# Side-chain changes in a minibinder against a RusA family endodeoxyribonuclease

Target sequence: MAYAKDRLSFWVDGPIKGEGRPRVTMRGTYTPKATREAKARVRAAALAEMPEGAPTPLFSGHFAPVAVAITTWRPLPASRPKAVTHEADTFMPDVDNVAKLVMDALNGIAWEDDRQVTSLSVTKSARTRLRSEMMLVQVWSDETADVPTEDGRGEVAADA

Starting binder sequence: MPFADDIFIVQLDPNTLAPVRADELANDPELLRLLRRDGVRVIDPDGNVYEPGDPEGFARFLRSLEEFVAARRR

Backbone model:
């Protein structure tokens, strides 16, 4: 059984941002410019890597289970002594806020509804002397989440 | 994948991997010197592995890097 059918994998350059949970605001719809730009970078990178002829969204059908992995990398701060070659990335944004930003950006591209995501991992990798600030997003069919039924009524998502 | 064809993966030690764009790596001579250590591996966009701590490995890595940098100009 193949896990990688209909896989989407893409790199996103630029500052790593997260989306905080919205709260009641006196101003109505407020989204920081940096957050909007980060979502746009994710969407552009995803669309550029969509397989030719693929459906949009790639995992169409409300029941198509999807797995997502997100990995981020950021450089060490310039102030670190040269002997420091890496350190854990324990700075904002939090991993859950990164996930929220990415999953919101991929609505309508990777899936119809993010409830289709049955497995999610987010890793903030160690900061290093490499200068790139980048993210890798990997999306695939989560076939281990499918549970066939004995009565023949178990629907997998159509068009998946 | 078109946009992935300029990403090198640098393995600084068994537990530390980080990506870098080919042009950023090519324009960072201090980083290139840093990679010339035993235990460092570099993986080019085609999946070829180089060990730049070895002088011949470093030369092969640089040829690969130059090729991927040049390819972005087309």
């Amino acid at each position: 059984m193949a896990y990688a059918k209909d896989r989407l994998s893409f790199w996103v350059d630029g500052p790593i941002k997260g989306e905080g949970r919205p709260r009641v605001t006196m101003r109505g719809t407020y989204t920081p410019k940096a957050t909007r730009e980060a979502k746009a970078r994710v969407r552009a990178a995803a669309l550029a890597e969509m397989p030719e002829g693929a459906p949009t969204p790639l995992f169409s059908g409300h029941f198509a289970p999807v797995a997502v992995a997100i990995t981020t990398w950021r450089p060490l701060p310039a102030s670190r002594p040269k002997a420091v070659t890496h350190e854990a990335d324990t700075f904002m944004p939090d991993v859950d806020n990164v996930a929220k930003l990415v999953m919101d950006a991929l609505n309508g591209i990777a899936w119809e509804d993010d409830r289709q995501v049955t497995s999610l991992s987010v890793t903030k990798s160690a900061r290093t002397r490499l200068r790139s600030e980048m993210m890798l997003v990997q999306v695939w069919s989560d076939e281990t989440a499918d549970v066939p039924t004995e009565d023949g009524r178990g629907e997998v998502a159509a068009d998946a | 994948m078109p946009f992935a064809d300029d990403i090198f993966i640098v393995q600084l030690d068994p537990n530390t991997l980080a990506p870098v764009r080919a042009d950023e790596l090519a324009n960072d001579p201090e980083l290139l010197r840093l990679l010339r250590r035993d235990g460092v591996r570099v993986i080019d966009p085609d999946g070829n592995v180089y060990e730049p701590g070895d002088p011949e490995g470093f030369a092969r890595f640089l040829r690969s890097l130059e090729e991927f940098v040049a390819a972005r100009r087309r």

The target is a RusA family crossover junction endodeoxyribonuclease from Atopobiaceae, and the binder is a 74-residue miniprotein. The site combines a strand surface, bearing Trp11, Asp13, Trp73 and Met134, with loops that carry His86 and the stretch from Thr128 to Ser132.

In the starting design, binder Pro19 rests against target Trp11, Trp73 and Met134, while binder Ile7 meets Trp11 and Met134. Binder Val10, Ala18 and Leu31 gather around target Leu130, and binder Leu12 and Leu34 lie against target Thr128 and Arg129, respectively. Salt bridges join binder Arg21 to target Asp13 and binder Asp28 to target Arg131. Hydrogen bonds link the backbone of binder Leu17 to target Trp73, and binder Glu24 to target Ser132.

All structures and outcomes here come from computational prediction, and none is measured in an experiment.

## Round 1

With phenylalanine in place of Met1, alanine in place of Pro2 and aspartate in place of Glu24, the binder's predicted affinity is about the same. Positions 1 and 2 lose their marginal contact with target Glu49, and the shorter aspartate lacks the hydrogen bond to target Ser132. Binder Leu17 also loses its bond to target Trp73, while binder Asn15 meets target His86. These shifts may be minor or may offset one another. The starting design remains the running best.

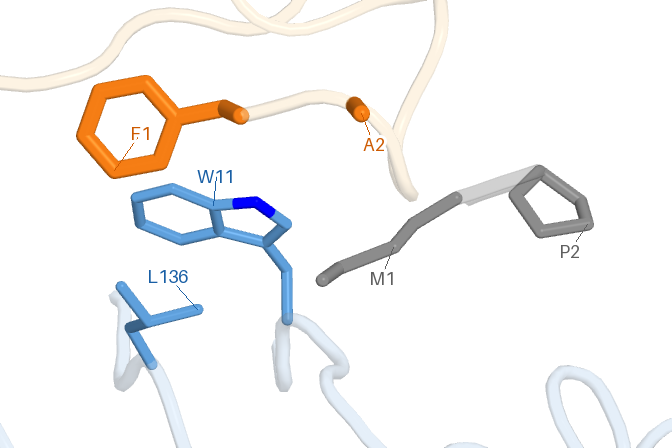
Phenylalanine and alanine in place of Met1 and Pro2, with target Trp11 and Leu136 and the old binder overlaid on the new pose; in close-ups, old side chains are gray, new ones orange and target residues blue. Dashes in these pictures mark polar contacts in a single prediction; the text follows the consensus of the predictions, so the two can differ.

## Round 2

Valine in place of Thr16, isoleucine in place of Leu35 and arginine in place of Glu66 together increase predicted affinity. Thr16 only grazes target His86 and Thr128, whereas valine settles against His86. Exchanging a hydroxyl for a methyl plausibly gives the histidine ring a better packing partner. Positions 35 and 66 have no consistent target contact before or after, but no single change is isolated. All three are carried into the new running best.

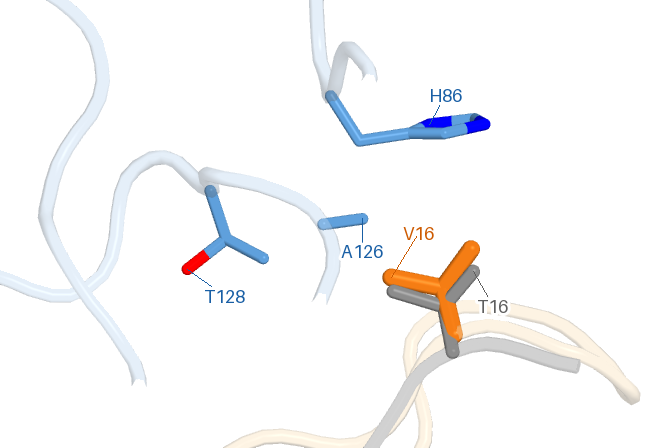
Valine in place of Thr16, with target His86, Ala126 and Thr128.

## Round 3

Isoleucine in place of Leu17 leaves predicted affinity essentially unchanged. Both residues hydrogen-bond to target Trp73 through the backbone, an interaction that need not depend on where the side chain branches. Leucine is retained.

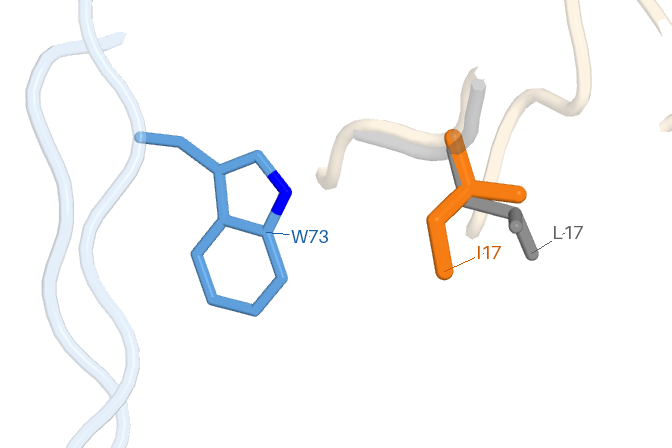
Isoleucine in place of Leu17, beside target Trp73.

## Round 4

With alanine in place of Leu31, predicted affinity increases. Leucine, in the binder's second helix, lies against target Leu130 and Arg131, while alanine only brushes Leu130. Binder Leu34 shifts from target Arg129 to Leu130, binder Ala18 loses its packing on Leu130, and binder Glu30 loses a salt bridge to target Arg131.

The smaller residue may let the helix settle differently against the loop, although contacts that are mostly lost do not readily explain the gain. This variant becomes the running best.

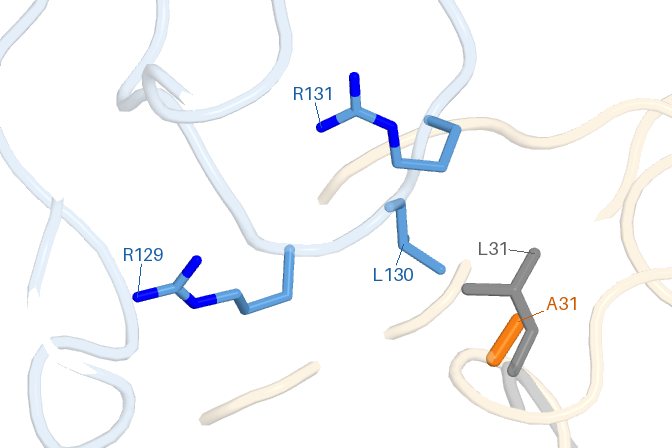
Alanine in place of Leu31, with target Arg129, Leu130 and Arg131.

## Round 5

This round puts glutamine in place of Ile7, lysine in place of Glu30 and alanine in place of Arg37, and predicted affinity decreases sharply. No reliable binding arrangement emerges. Beforehand, Ile7 covers target Trp11 and Met134, while Glu30 and Arg37 merely skim target Lys82 and Thr85, respectively. A polar amide on the hydrophobic patch is a plausible cause, but the other changes may contribute. None is kept.

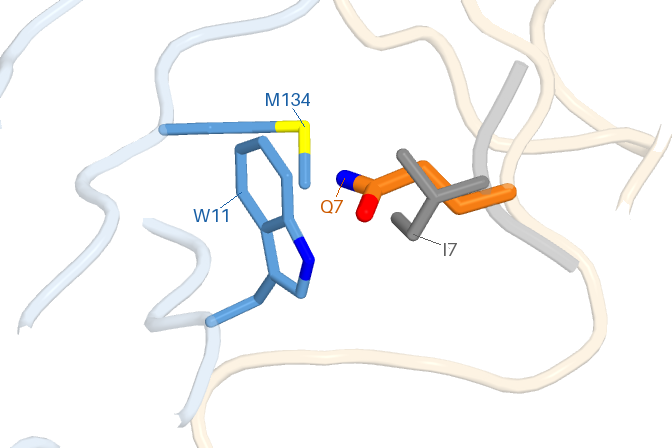
Glutamine in place of Ile7, superimposed on the earlier pose with target Trp11 and Met134.

## Round 6

Tyrosine in place of Pro19 causes a large decrease in predicted affinity. The compact proline ring sits against target Trp11, Trp73 and Met134, whereas the tyrosine variant cannot be placed with confidence. A bulky phenol probably does not fit this space, and proline's restraint on the backbone is lost too. Proline stays.

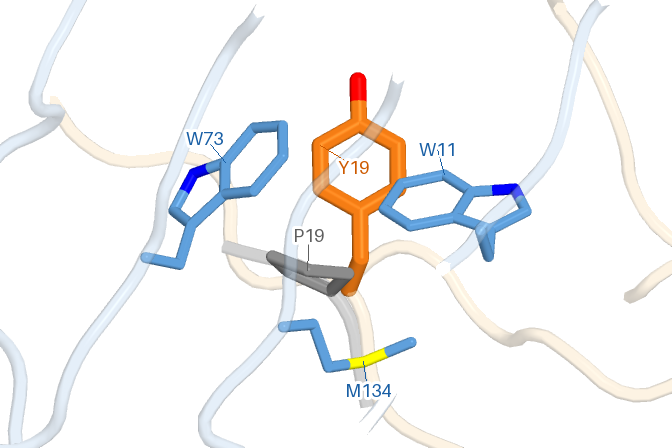
Tyrosine in place of Pro19, superimposed on the earlier pose with target Trp11, Trp73 and Met134.

## Round 7

With proline in place of Val16, predicted affinity decreases. Proline keeps the contact with target His86 and adds Ala126 and Thr128, so the contacts alone do not account for the result. It lacks an amide hydrogen and restricts backbone angles, which may strain this part of the binder's second strand. The running best keeps valine.

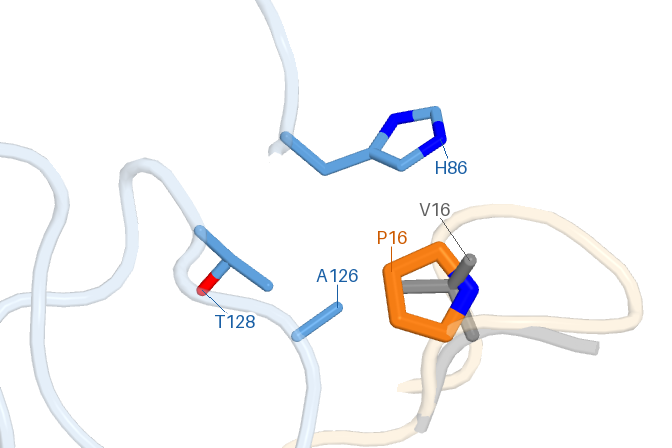
Proline in place of Val16, with target His86, Ala126 and Thr128.

## Round 8

Alanine in place of Arg21, serine in place of Ala31 and isoleucine in place of Arg37 decrease predicted affinity greatly, leaving no dependable model of the complex. In the running best, Arg21 pairs with target Asp13 and leans on Met134, while Ala31 and Arg37 have only glancing contacts. Alanine cannot form that salt bridge, and serine brings a hydroxyl near the nonpolar target Leu130. Either could matter, but the three changes cannot be separated, and all are dropped.

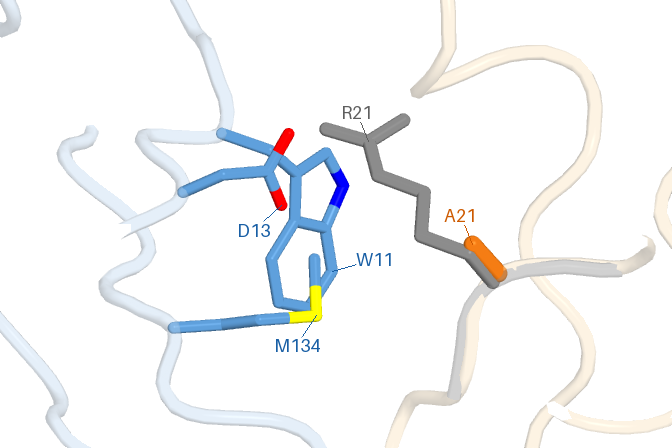
Alanine in place of Arg21, superimposed on the earlier pose with target Trp11, Asp13 and Met134.

## Round 9

Phenylalanine in place of Leu17 has no clear effect on predicted affinity. The backbone hydrogen bond to target Trp73 persists, and the aromatic ring finds no partner on the target. The change is not adopted.

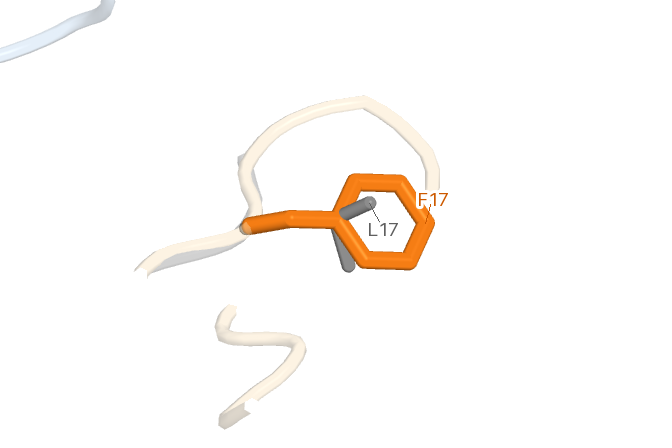
Phenylalanine in place of Leu17, with no target residue near enough to draw.

## Round 10

With arginine in place of Pro2, predicted affinity holds steady. Neither residue engages the target consistently from the binder's N-terminal loop. Binder Ala18 regains its packing against target Leu130 without evident benefit, and the running best stands.

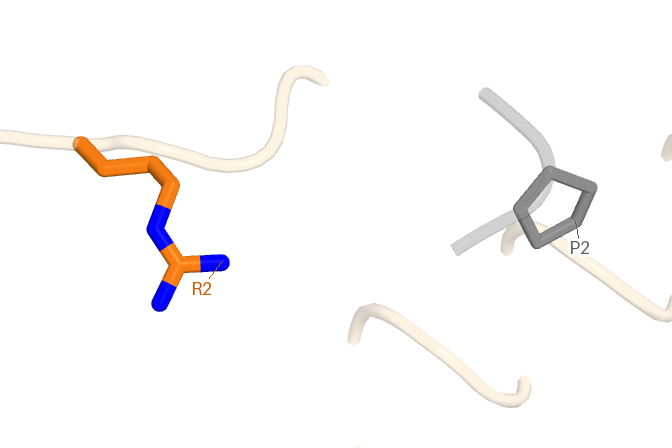
Arginine in place of Pro2, with the old binder overlaid on the new pose and no target residue in range.

## Round 11

Isoleucine in place of Pro19 decreases predicted affinity. It reaches the same target residues as proline, Trp11, Trp73 and Met134, and binder Ala18 gains contact with target Thr128. Together with the tyrosine result, this suggests that hydrophobic contact is not enough, and that the position depends on proline's compact shape or backbone geometry. The change is set aside.

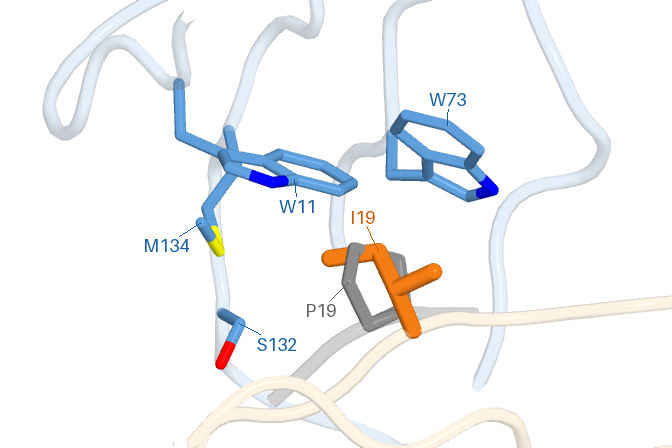
Isoleucine in place of Pro19, with target Trp11, Trp73, Ser132 and Met134.

## Round 12

Serine in place of Leu17 gives about the same predicted affinity. The backbone bond to target Trp73 again survives, and binder Asp28 adds packing against target Arg131. Since branched, aromatic and small polar residues all fare alike, position 17 appears to contribute through its main chain. Leucine remains in the running best.

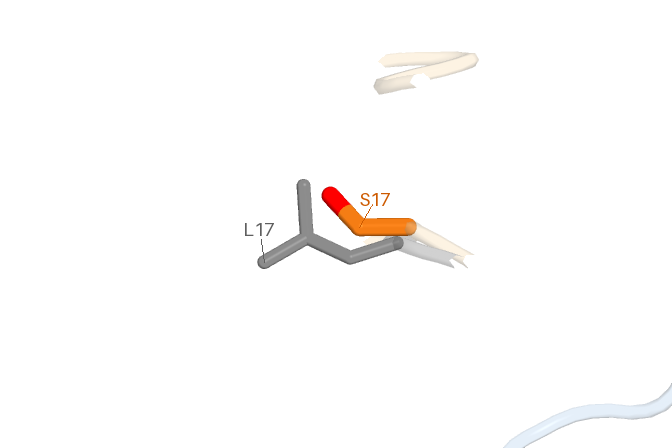
Serine in place of Leu17, with no target residue close enough to show.

## Round 13

With proline in place of Ile7, predicted affinity is effectively unaltered. Proline preserves the contacts with target Trp11 and Met134. Binder Asp6 and Ile9 also come against Trp11, and binder Ala18 against target Thr128. The patch seems to accept more than one nonpolar shape here, but the added contacts bring no advantage, and isoleucine is kept.

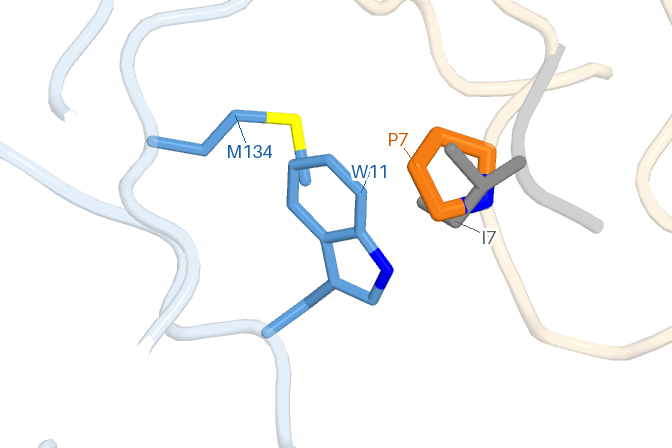
Proline in place of Ile7, with target Trp11 and Met134.

## Round 14

Valine in place of Ala18 increases predicted affinity. Alanine scarcely reaches target Trp73, Thr128 and Leu130, whereas valine packs against each. Its extra methyl groups probably fill a gap between the target's strand and loop, and its beta-branched shape suits a strand.

Elsewhere, binder Leu12 gains contact with target Leu130, and binder Leu34 with target Arg129. Binder Ile7 parts from target Met134, and binder Glu24 loses its hydrogen bond to target Ser132. The variant is the new running best.

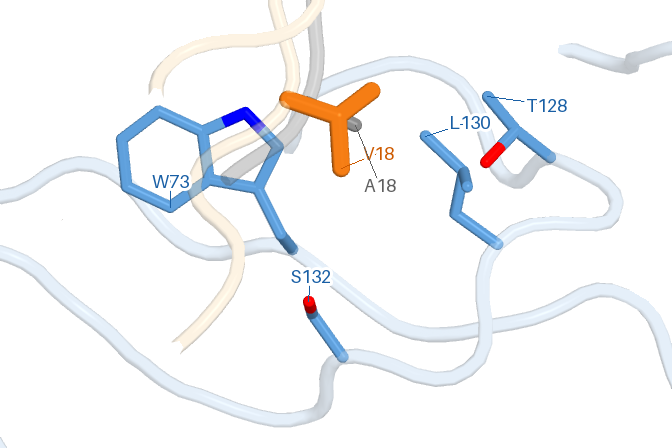
Valine in place of Ala18, with target Trp73, Thr128, Leu130 and Ser132.

## Round 15

With phenylalanine in place of Val20, predicted affinity decreases steeply. Valine lies at the fringe of target Leu130 and Ser132, while phenylalanine presses against Leu130 and Arg131. The binder loses the packing of Val18 on target Thr128, the backbone hydrogen bond from Pro19 to target Ser132, and the salt bridge from Asp28 to target Arg131.

Binder Pro2, Phe3 and Asp13 form new contacts with target Gln138, Leu136 and His86, respectively. The pattern suggests that the large ring levers the binder out of its fit along the loop. Valine is retained.

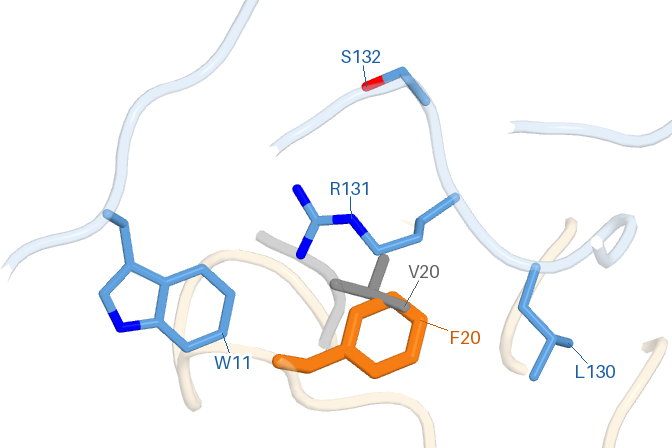
Phenylalanine in place of Val20, with target Trp11, Leu130, Arg131 and Ser132.

## Round 16

Combining phenylalanine in place of Val10, lysine in place of Glu24 and aspartate in place of Glu30 decreases predicted affinity. Position 10 still meets target Leu130, position 24 trades a faint contact with target Ser132 for one with Arg131, and position 30 has no lasting partner either way. Binder Ile7 and Val20 gain packing on target Met134 and Leu130, but binder Val18 leaves target Trp73 and binder Leu34 leaves Leu130.

Crowding around Leu130, or repulsion between the lysine and Arg131, could be responsible, though neither is tested alone. The running best is unchanged.

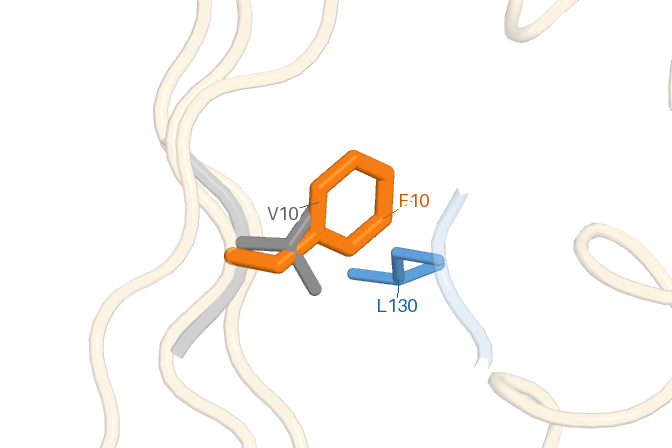
Phenylalanine in place of Val10, beside target Leu130.

## Round 17

Lysine in place of Leu34 brings a large decrease in predicted affinity, and the binder's position on the target becomes uncertain. Leucine lies against target Arg129 and Leu130. Lysine would set a positive charge beside both an arginine and a hydrophobic side chain, which probably makes it a poor partner for either. The change is discarded.

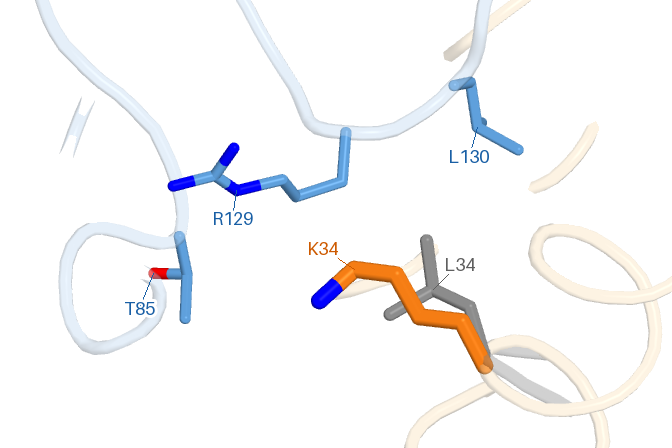
Lysine in place of Leu34, superimposed on the earlier pose with target Thr85, Arg129 and Leu130.

## Round 18

With isoleucine in place of Pro2, predicted affinity stays level. In the current running best, Pro2 rests on target Ser9 and Leu136, but isoleucine makes no stable contact. Binder Val20 gains packing on target Leu130, and binder Asp28 loses its salt bridge to target Arg131. Proline is kept, although its contacts appear dispensable.

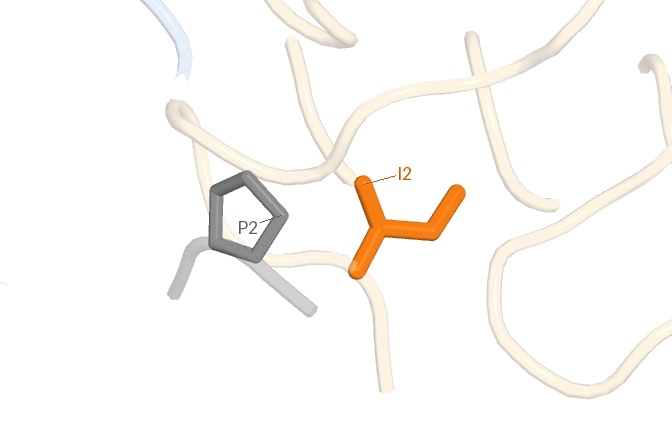
Isoleucine in place of Pro2, with the old binder overlaid on the new pose and no target residue near enough to draw.

## Round 19

Valine in place of Pro2 leaves predicted affinity much as it is. The contacts with target Ser9 and Leu136 disappear with nothing gained elsewhere, which supports the view that this position adds little. The change is not carried forward.

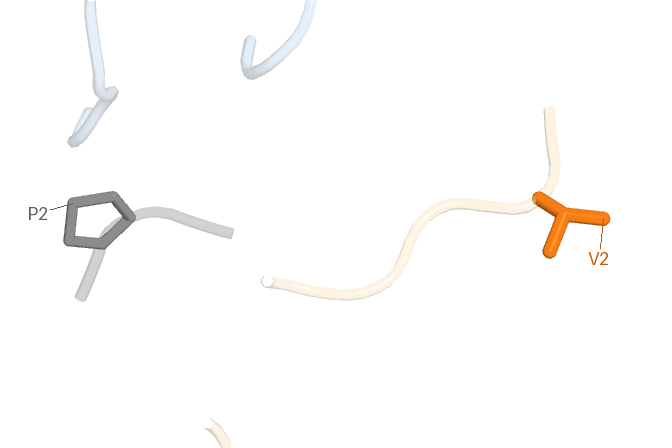
Valine in place of Pro2, with the old binder overlaid on the new pose and no target residue in range.

## The final design and what the target favors

The best design overall comes from round 14, and its predicted affinity is greatly increased over the start. It carries valine in place of Thr16, valine in place of Ala18, alanine in place of Leu31, isoleucine in place of Leu35 and arginine in place of Glu66. Its interface is modelled with confidence.

Final binder sequence: MPFADDIFIVQLDPNVLVPVRADELANDPEALRLIRRDGVRVIDPDGNVYEPGDPEGFARFLRSLREFVAARRR

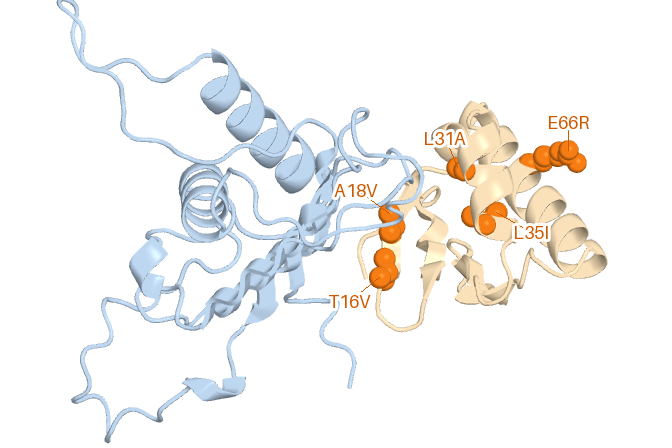
The whole final complex, with the target pale blue, the binder pale orange and side chains that differ from the start as orange spheres.

The predictions favor compact nonpolar side chains at the contact points of the binder's second strand. Proline is preferred at position 19, against target Trp11, Trp73 and Met134, with its backbone bonded to Ser132. Valine at 18 spans target Trp73, Thr128 and Leu130. Valine at 16 meets target His86 and does better than proline, though its advantage over threonine is not isolated. Position 17 supplies a backbone hydrogen bond and, like position 2, tolerates every side chain tried.

Around target Leu130, the models favor a hydrophobic rim of binder Val10, Leu12 and Leu34, with alanine preferred to leucine at 31. A nonpolar residue at 7 against target Trp11 and an arginine at 21 opposite target Asp13 seem worth keeping, although the evidence for needing them comes from combined changes. Binder Asp28 complements target Arg131, but that salt bridge can lapse without a clear predicted cost.

The predictions argue against an aromatic ring at 19 or 20, isoleucine at 19, proline at 16 and lysine at 34. Overall, they favor side chains sized to the available space, and additional contacts alone do not reliably increase predicted affinity.